A binder at the edge of a β-sheet faces two chemical tasks: satisfying exposed backbone hydrogen-bonding groups and covering a mixture of nonpolar and charged side chains. The target here, a lipoprotein from Klebsiella pneumoniae or possibly one domain of it, offered such an edge to a 64-residue minibinder. All structures were computed, so every effect on binding should be read as a prediction.

Target sequence: MKYQEMKLYFDKNKGLKSVFVSADVDSSQQAYKVDDGREALALYNEEVKVLDREYGPATIKEEFIAEKGKFYQSLSACIAKQQEWYNKRLDLNKITNCSTWQRTYKKGRVTVLLYIEPRQVSKHYIYK

Starting binder sequence: MDIEVITLREEDLPDSVKSTFREVYERPGDLRLIAQFAYLLAKYSKELPPNFDQIVRSVEELMR

Predicted starting complex, target first:
């Protein structure tokens, strides 16, 4: 995996709250679009194997594509809508039928959120 | 909601901590690796941005 940045999230009162790491797809946006997001899905599935082994079965699975057969397009549309609503200061909680591809794992004091943001597979580790 | 975000890139870290950064990057859920990383950051804190003292203290609390 090509080295990326690690983001550390601190709460002023509680200290280190979470860590974020990610992996980008290697393909150009045009090539990735033709492949319908399968490179990111392959990376995600490899991470699922690792997390299943380390944390046990996911406690939450939210793997939903609004338009069947359009994996990349559906995830991209959802993210674009979220960005548009954020910029317009609309309530993101009111977005319906938004495609998502993510799992949540829990073990001891650690929660891991694994998810796809069309060209990126991300893991957010939350400590409690 | 006072969340601060600190971005670490391997290229910005001293060579002495790069291998541990890679280990943490691969397994951030391993609290022992996080603790080891915190001790290395504390050892070399003069070479890092000033907010890394917060990282060290926070990880020490997690280990408790």
């Amino acid at each position: 995996m090509k080295y990326q940045e690690m983001k550390l999230y601190f709460d002023k009162n509680k200290g280190l709250k979470s860590v974020f790491v990610s992996a980008d797809v290697d393909s150009s946006q045009q090539a990735y679009k033709v492949d319908d997001g399968r490179e990111a899905l392959a990376l995600y599935n490899e991470e699922v194997k690792v997390l299943d082994r380390e944390y046990g079965p996911a406690t939450i699975k939210e793997e939903f594509i609004a338009e069947k057969g359009k994996f990349y397009q559906s995830l991209s549309a959802c993210i674009a809508k979220q960005q548009e609503w954020y910029n317009k200061r609309l309530d993101l909680n009111k977005i319906t039928n938004c495609s998502t591809w993510q799992r949540t794992y829990k073990k001891g004091r650690v929660t891991v959120l694994l998810y796809i943001e069309p060209r990126q597979v991300s893991k957010h580790y939350i400590y409690k | 909601m006072d969340i601060e975000v600190i971005t670490l890139r391997e290229e910005d870290l001293p060579d002495s901590v790069k291998s541990t950064f890679r280990e943490v990057y691969e397994r951030p859920g391993d609290l022992r690796l996080i603790a080891q990383f915190a001790y290395l950051l504390a050892k070399y804190s003069k070479e890092l941005p000033p907010n890394f003292d917060q990282i060290v203290r926070s990880v020490e609390e997690l280990m408790r």

At the start, the binder's strand paired with the target's edge strand at Met6, Leu8 and Phe10, while its helices covered the adjoining surface. Each mutant was made from, and compared with, the working design, the best found up to that point.

The first mutant changed Tyr25 to Met and Pro28 to Ala, and the predicted effect was positive. In the first helix, Tyr25 had rested on target Met1, Gln4, Met6 and Val21 and hydrogen-bonded to the Ser22 backbone. Flexible Met25 gave up Met1 and Ser22 but added target Tyr3, Glu5 and a backbone bond to Lys123. Ala28, in the following loop, lost target Val21 but kept its backbone bond to Tyr127. Binder Glu26 gained backbone bonds to target Lys123 and Tyr125, suggesting a closer fit despite the like charge of nearby target Glu47. Both substitutions entered the working design.

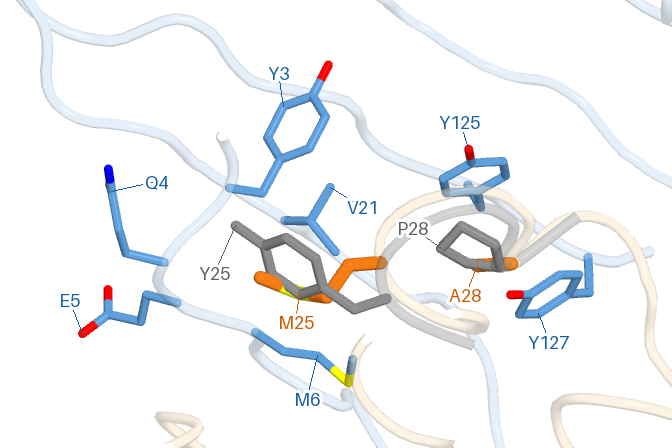
Tyr25 to Met and Pro28 to Ala near target Tyr3, Met6, Val21 and Tyr127, with old side chains gray, new ones orange and target residues blue. The close-ups each come from a single predicted structure, whose polar contacts are dashed; a bond that most other predictions lack is treated as absent in the text.

Changing Arg27 to Glu, Ala28 to Glu and Phe52 to Leu had a strongly negative predicted effect. Residue 28 left target Val19, Tyr125 and Tyr127 for Val50, while binder residues 27 and 52 made no lasting contact. A carboxylate may have been ill suited to the largely nonpolar patch that alanine had occupied.

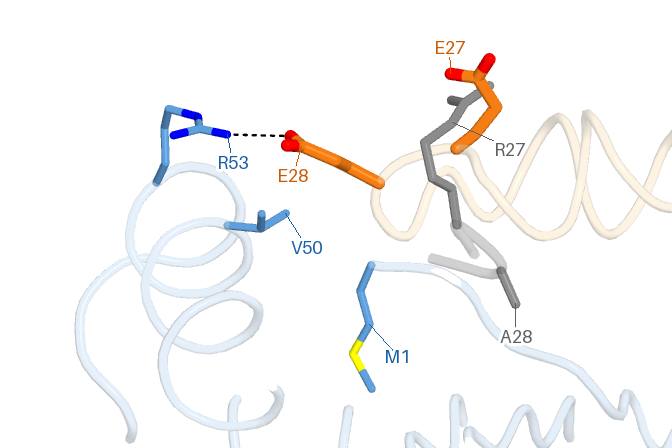
Ala28 to Glu and Arg27 to Glu near target Met1, Val50 and Arg53, with the old binder laid onto the new pose.

For Glu26 to Lys, Arg27 to Val and Ile55 to Pro, the prediction was also sharply negative. No reliable complex emerged. Lysine might have relieved repulsion from target Glu47, but proline, lacking an amide hydrogen, could have disrupted the third helix where Ile55 had met target Phe10.

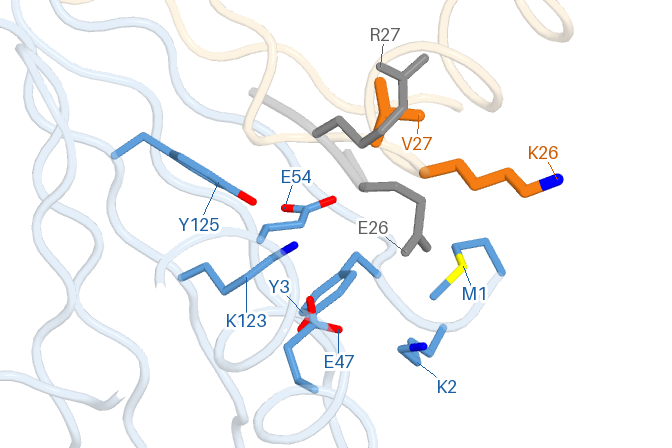
Glu26 to Lys and Arg27 to Val, laid onto the earlier pose near target Glu47, Lys123 and Tyr125.

Ile6 to Tyr with Gln54 to Val gave a neutral predicted effect. Tyr6 preserved the strand's backbone bond to target Leu8 and its packing against Phe10, so an aromatic ring seemed acceptable there. Binder residue 54 lost only a marginal contact with target Lys12.

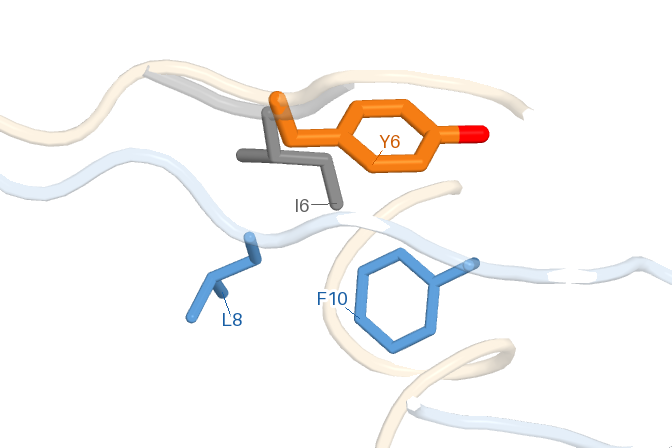
Ile6 to Tyr beside target Leu8 and Phe10.

The single substitution Arg22 to Gln was likewise predicted to be neutral. Arginine had held no persistent contact in the working design, whereas glutamine hydrogen-bonded to the backbone of target Tyr3. Such a bond may merely have replaced one to water.

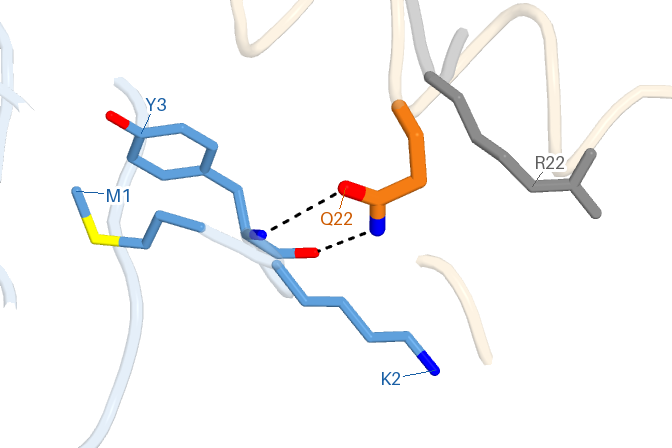
Arg22 to Gln beside target Met1, Lys2 and Tyr3.

Thr7 to Met, Leu41 to Phe and Ile55 to Trp together left predicted binding essentially unchanged. Met7 lay against target Glu5 and Lys7 as threonine had, and Phe41 lost a faint contact with target Leu8. The large Trp55 reached beyond target Phe10 to Leu8 and Leu16, a gain perhaps offset by binder Met25 losing target Gln4, Glu5 and Lys123.

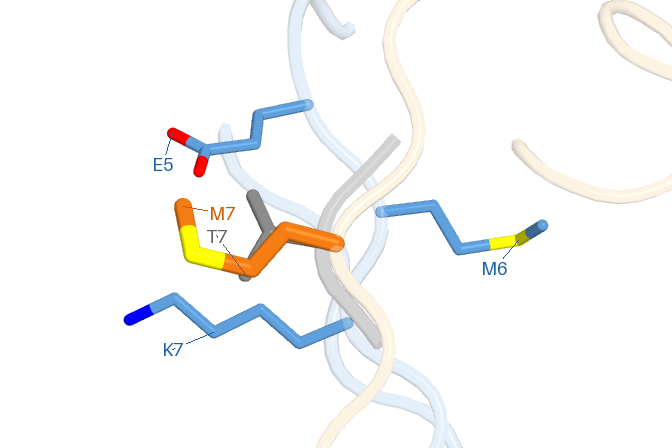
Thr7 to Met beside target Glu5, Met6 and Lys7.

Phe21 to Tyr and Pro49 to Thr made no appreciable predicted difference. Either ring at binder position 21 covered target Met6, and loop residue 49 stayed clear of the target. None of the substitutions from these neutral mutants was kept.

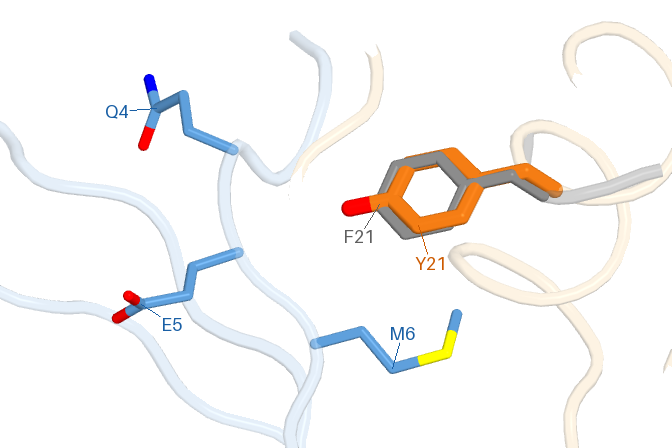
Phe21 to Tyr beside target Gln4, Glu5 and Met6.

With Glu4 to Leu and Ile34 to Lys, the predicted effect was severely negative, and the binder could not be placed with confidence. Glu4 had bonded to target Phe10 through its backbone, which leucine could in principle also do. The likelier cause was the charge at position 34 in the second helix, where isoleucine had grazed target Leu16, Val19 and Tyr127.

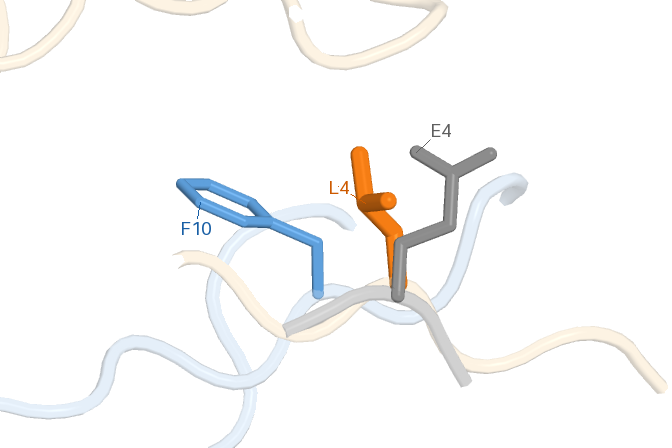
Glu4 to Leu beside target Phe10.

A positive predicted effect followed Glu10 to Ile, Arg27 to Asn and Ile55 to Val. Glu10 had only brushed target Gln4, but Ile10 packed against it and formed a backbone hydrogen bond, extending the strand pairing. β-Branched residues favor extended conformations, which may explain this. Asn27 remained peripheral, and Val55 retained target Phe10. Their separate contributions were unresolved, and all three were carried forward.

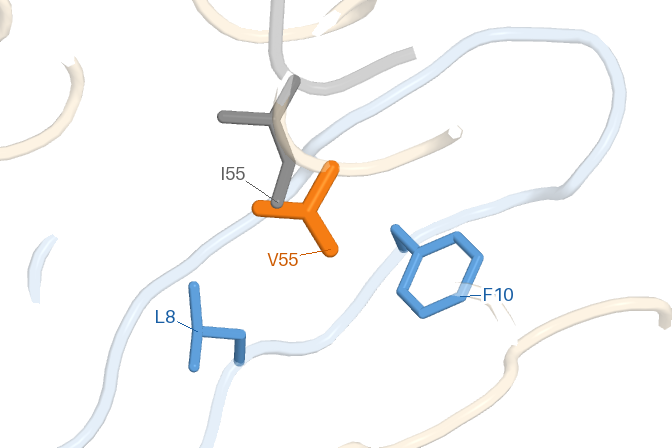
Ile55 to Val near target Leu8 and Phe10, with the old binder laid onto the new pose.

Ile10 to Gln, Leu31 to Phe and Leu62 to Tyr proved negative in the prediction. Gln10 lost the backbone bond to target Gln4, consistent with a preference for β-branching. Phe31 still met target Tyr127, but Tyr62, in the third helix, gave up leucine's packing on target Leu16 and Tyr127 and its backbone bond to Arg109.

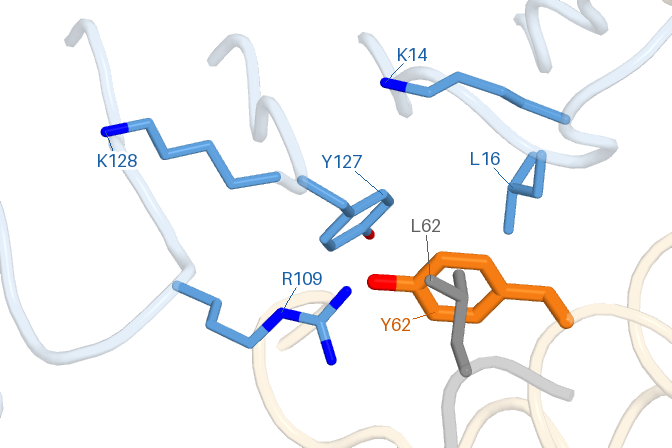
Leu62 to Tyr near target Leu16, Arg109 and Tyr127.

Leu8 to Asp with Leu62 to Ala was strongly negative for predicted binding and yielded no credible pose. Binder Leu8 had paired with the backbone of target Met6 and packed against target Leu8. Aspartate, charged and a poor strand former, probably undermined both, while alanine removed nonpolar bulk facing target Leu16 and Tyr127.

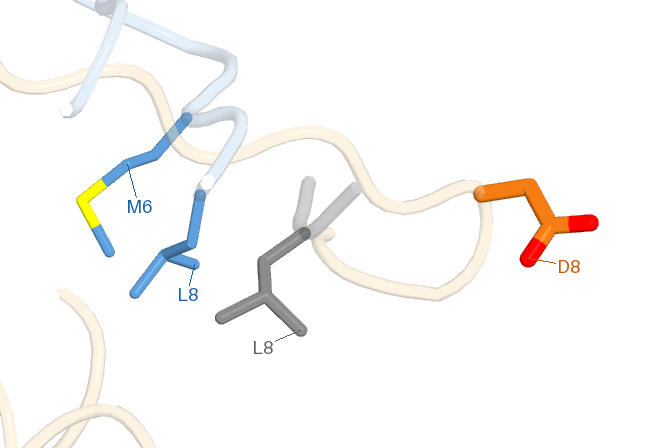
Leu8 to Asp, laid onto the earlier pose beside target Met6 and Leu8.

Met25 to Phe, alone, had a positive predicted effect. The ring kept target Tyr3 through Met6, though not Val21 or the bond to Lys123. Binder residues 21 and 24 lost target Met6, but in the second helix Leu31 gained target Val110, and Ile34 gained Leu16 and Val19. The rigid, nonpolar ring apparently seated that helix better, and it joined the working design.

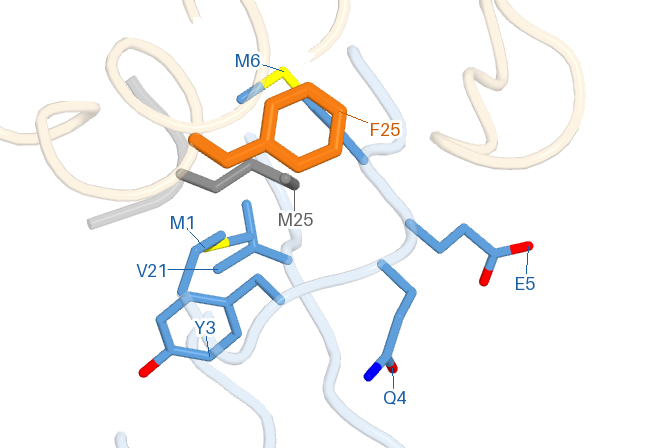
Met25 to Phe near target Tyr3, Gln4, Glu5, Met6 and Val21.

The combination of Ile6 to Met, Arg9 to Val and Ala38 to Ile had a large negative predicted effect. Met6 of the binder stayed paired with target Leu8 but lost Phe10, and Val9 forfeited the salt bridge to target Glu5. Ala38 had fitted against target Phe10 and Leu16; isoleucine lost both, perhaps because its bulk pushed the second helix away.

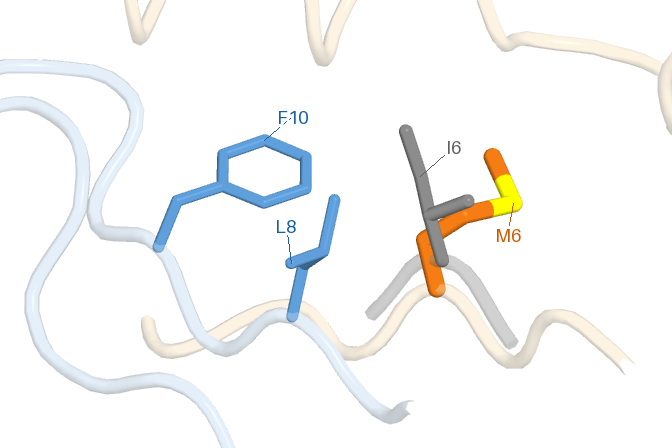
Ile6 to Met beside target Leu8 and Phe10.

When Phe25 to Met was combined with Glu26 to Ala and Leu62 to Met, the predicted effect was negative. Met25 recovered target Val21 and Lys123, and Met62 reached target Leu16 and Tyr127, which leucine no longer held. However, Ala26 lost target Met1 and Tyr3, and binder residues 31 and 34 lost the packing gained with Phe25, supporting the ring's proposed role.

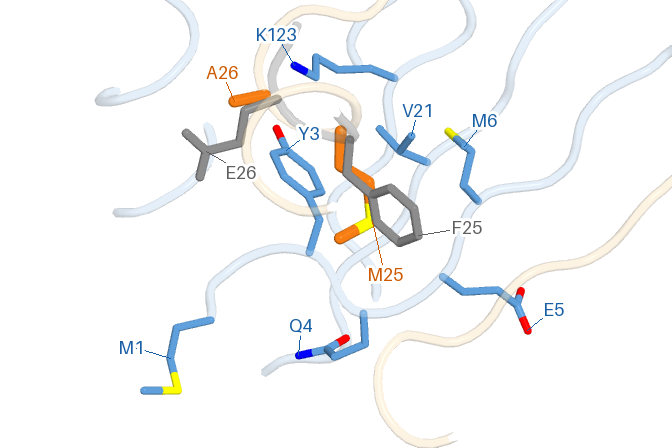
Phe25 to Met and Glu26 to Ala near target Met1, Tyr3, Val21 and Lys123.

Ile6 to Val, Phe25 to His and Ala28 to Pro produced a markedly negative prediction. Shorter Val6 stopped packing against target Leu8. The more polar His25 exchanged broad coverage of target Tyr3 through Met6 for Val21 and a bond to the Glu5 backbone. Pro28 added target Val19, but binder residues 34 and 38 lost contacts, again suggesting a displaced second helix.

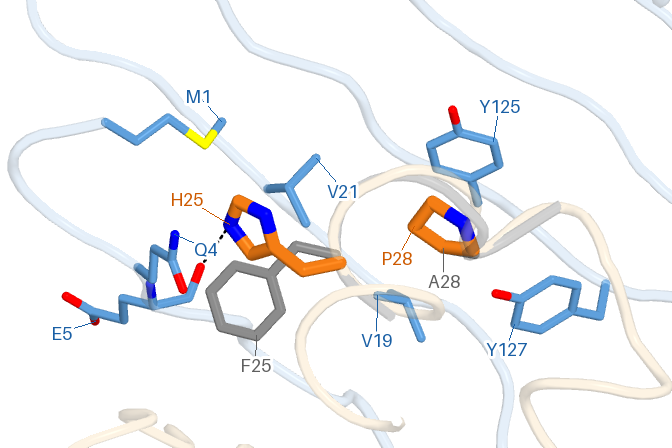
Phe25 to His and Ala28 to Pro near target Glu5, Val19, Val21 and Tyr127.

The predicted effect of Asp2 to Leu with Ile10 to Val was strongly negative. Val10 kept its bond and packing with target Gln4, and binder residue 2 was marginal in either form. Binder Leu31 and Ile34 lost nonpolar contacts, but the local changes did not explain so large a decline.

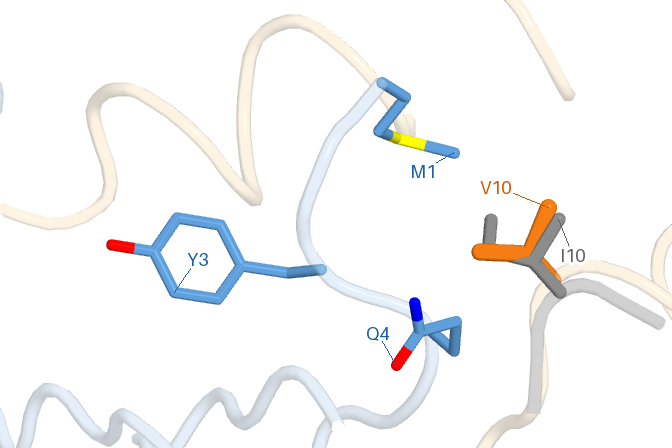
Ile10 to Val beside target Met1, Tyr3 and Gln4.

The best design therefore carried Ile10, Phe25, Asn27, Ala28 and Val55. Its interface was modelled with confidence, and its predicted binding was far better than that of the starting design.

Final binder sequence: MDIEVITLRIEDLPDSVKSTFREVFENAGDLRLIAQFAYLLAKYSKELPPNFDQVVRSVEELMR

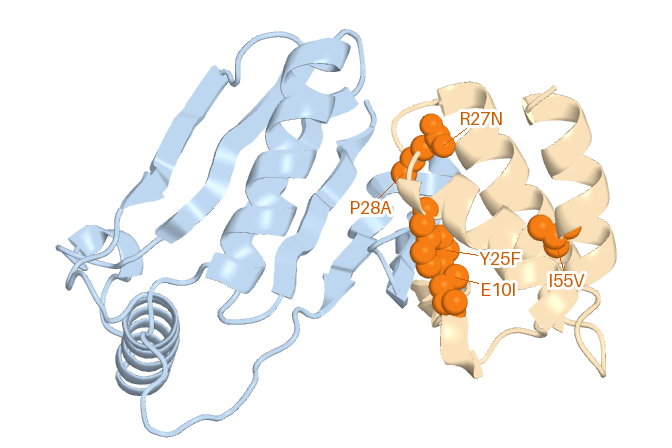
The final complex, with the target pale blue, the binder pale orange and side chains differing from the start as orange spheres.

Overall, the predictions favored backbone pairing from binder positions 4, 6, 8 and 10 to target Phe10, Leu8, Met6 and Gln4, with Ile or an aromatic at 6, Leu at 8, Ile at 10 and Arg9 opposite target Glu5. They preferred Phe to Met at binder position 25, the one gain traced to a single substitution. The favored binder also placed Ala28 by target Tyr125 and Tyr127, and presented nonpolar Leu31, Ile34, Phe37, Ala38 and Leu41 to a surface including target Leu8, Phe10, Leu16, Val19 and Tyr127. Although tested only in combinations, charge at binder positions 8, 28 or 34, bulk at 38, loss of Arg9 and proline in the third helix all accompanied large predicted losses and appeared best avoided.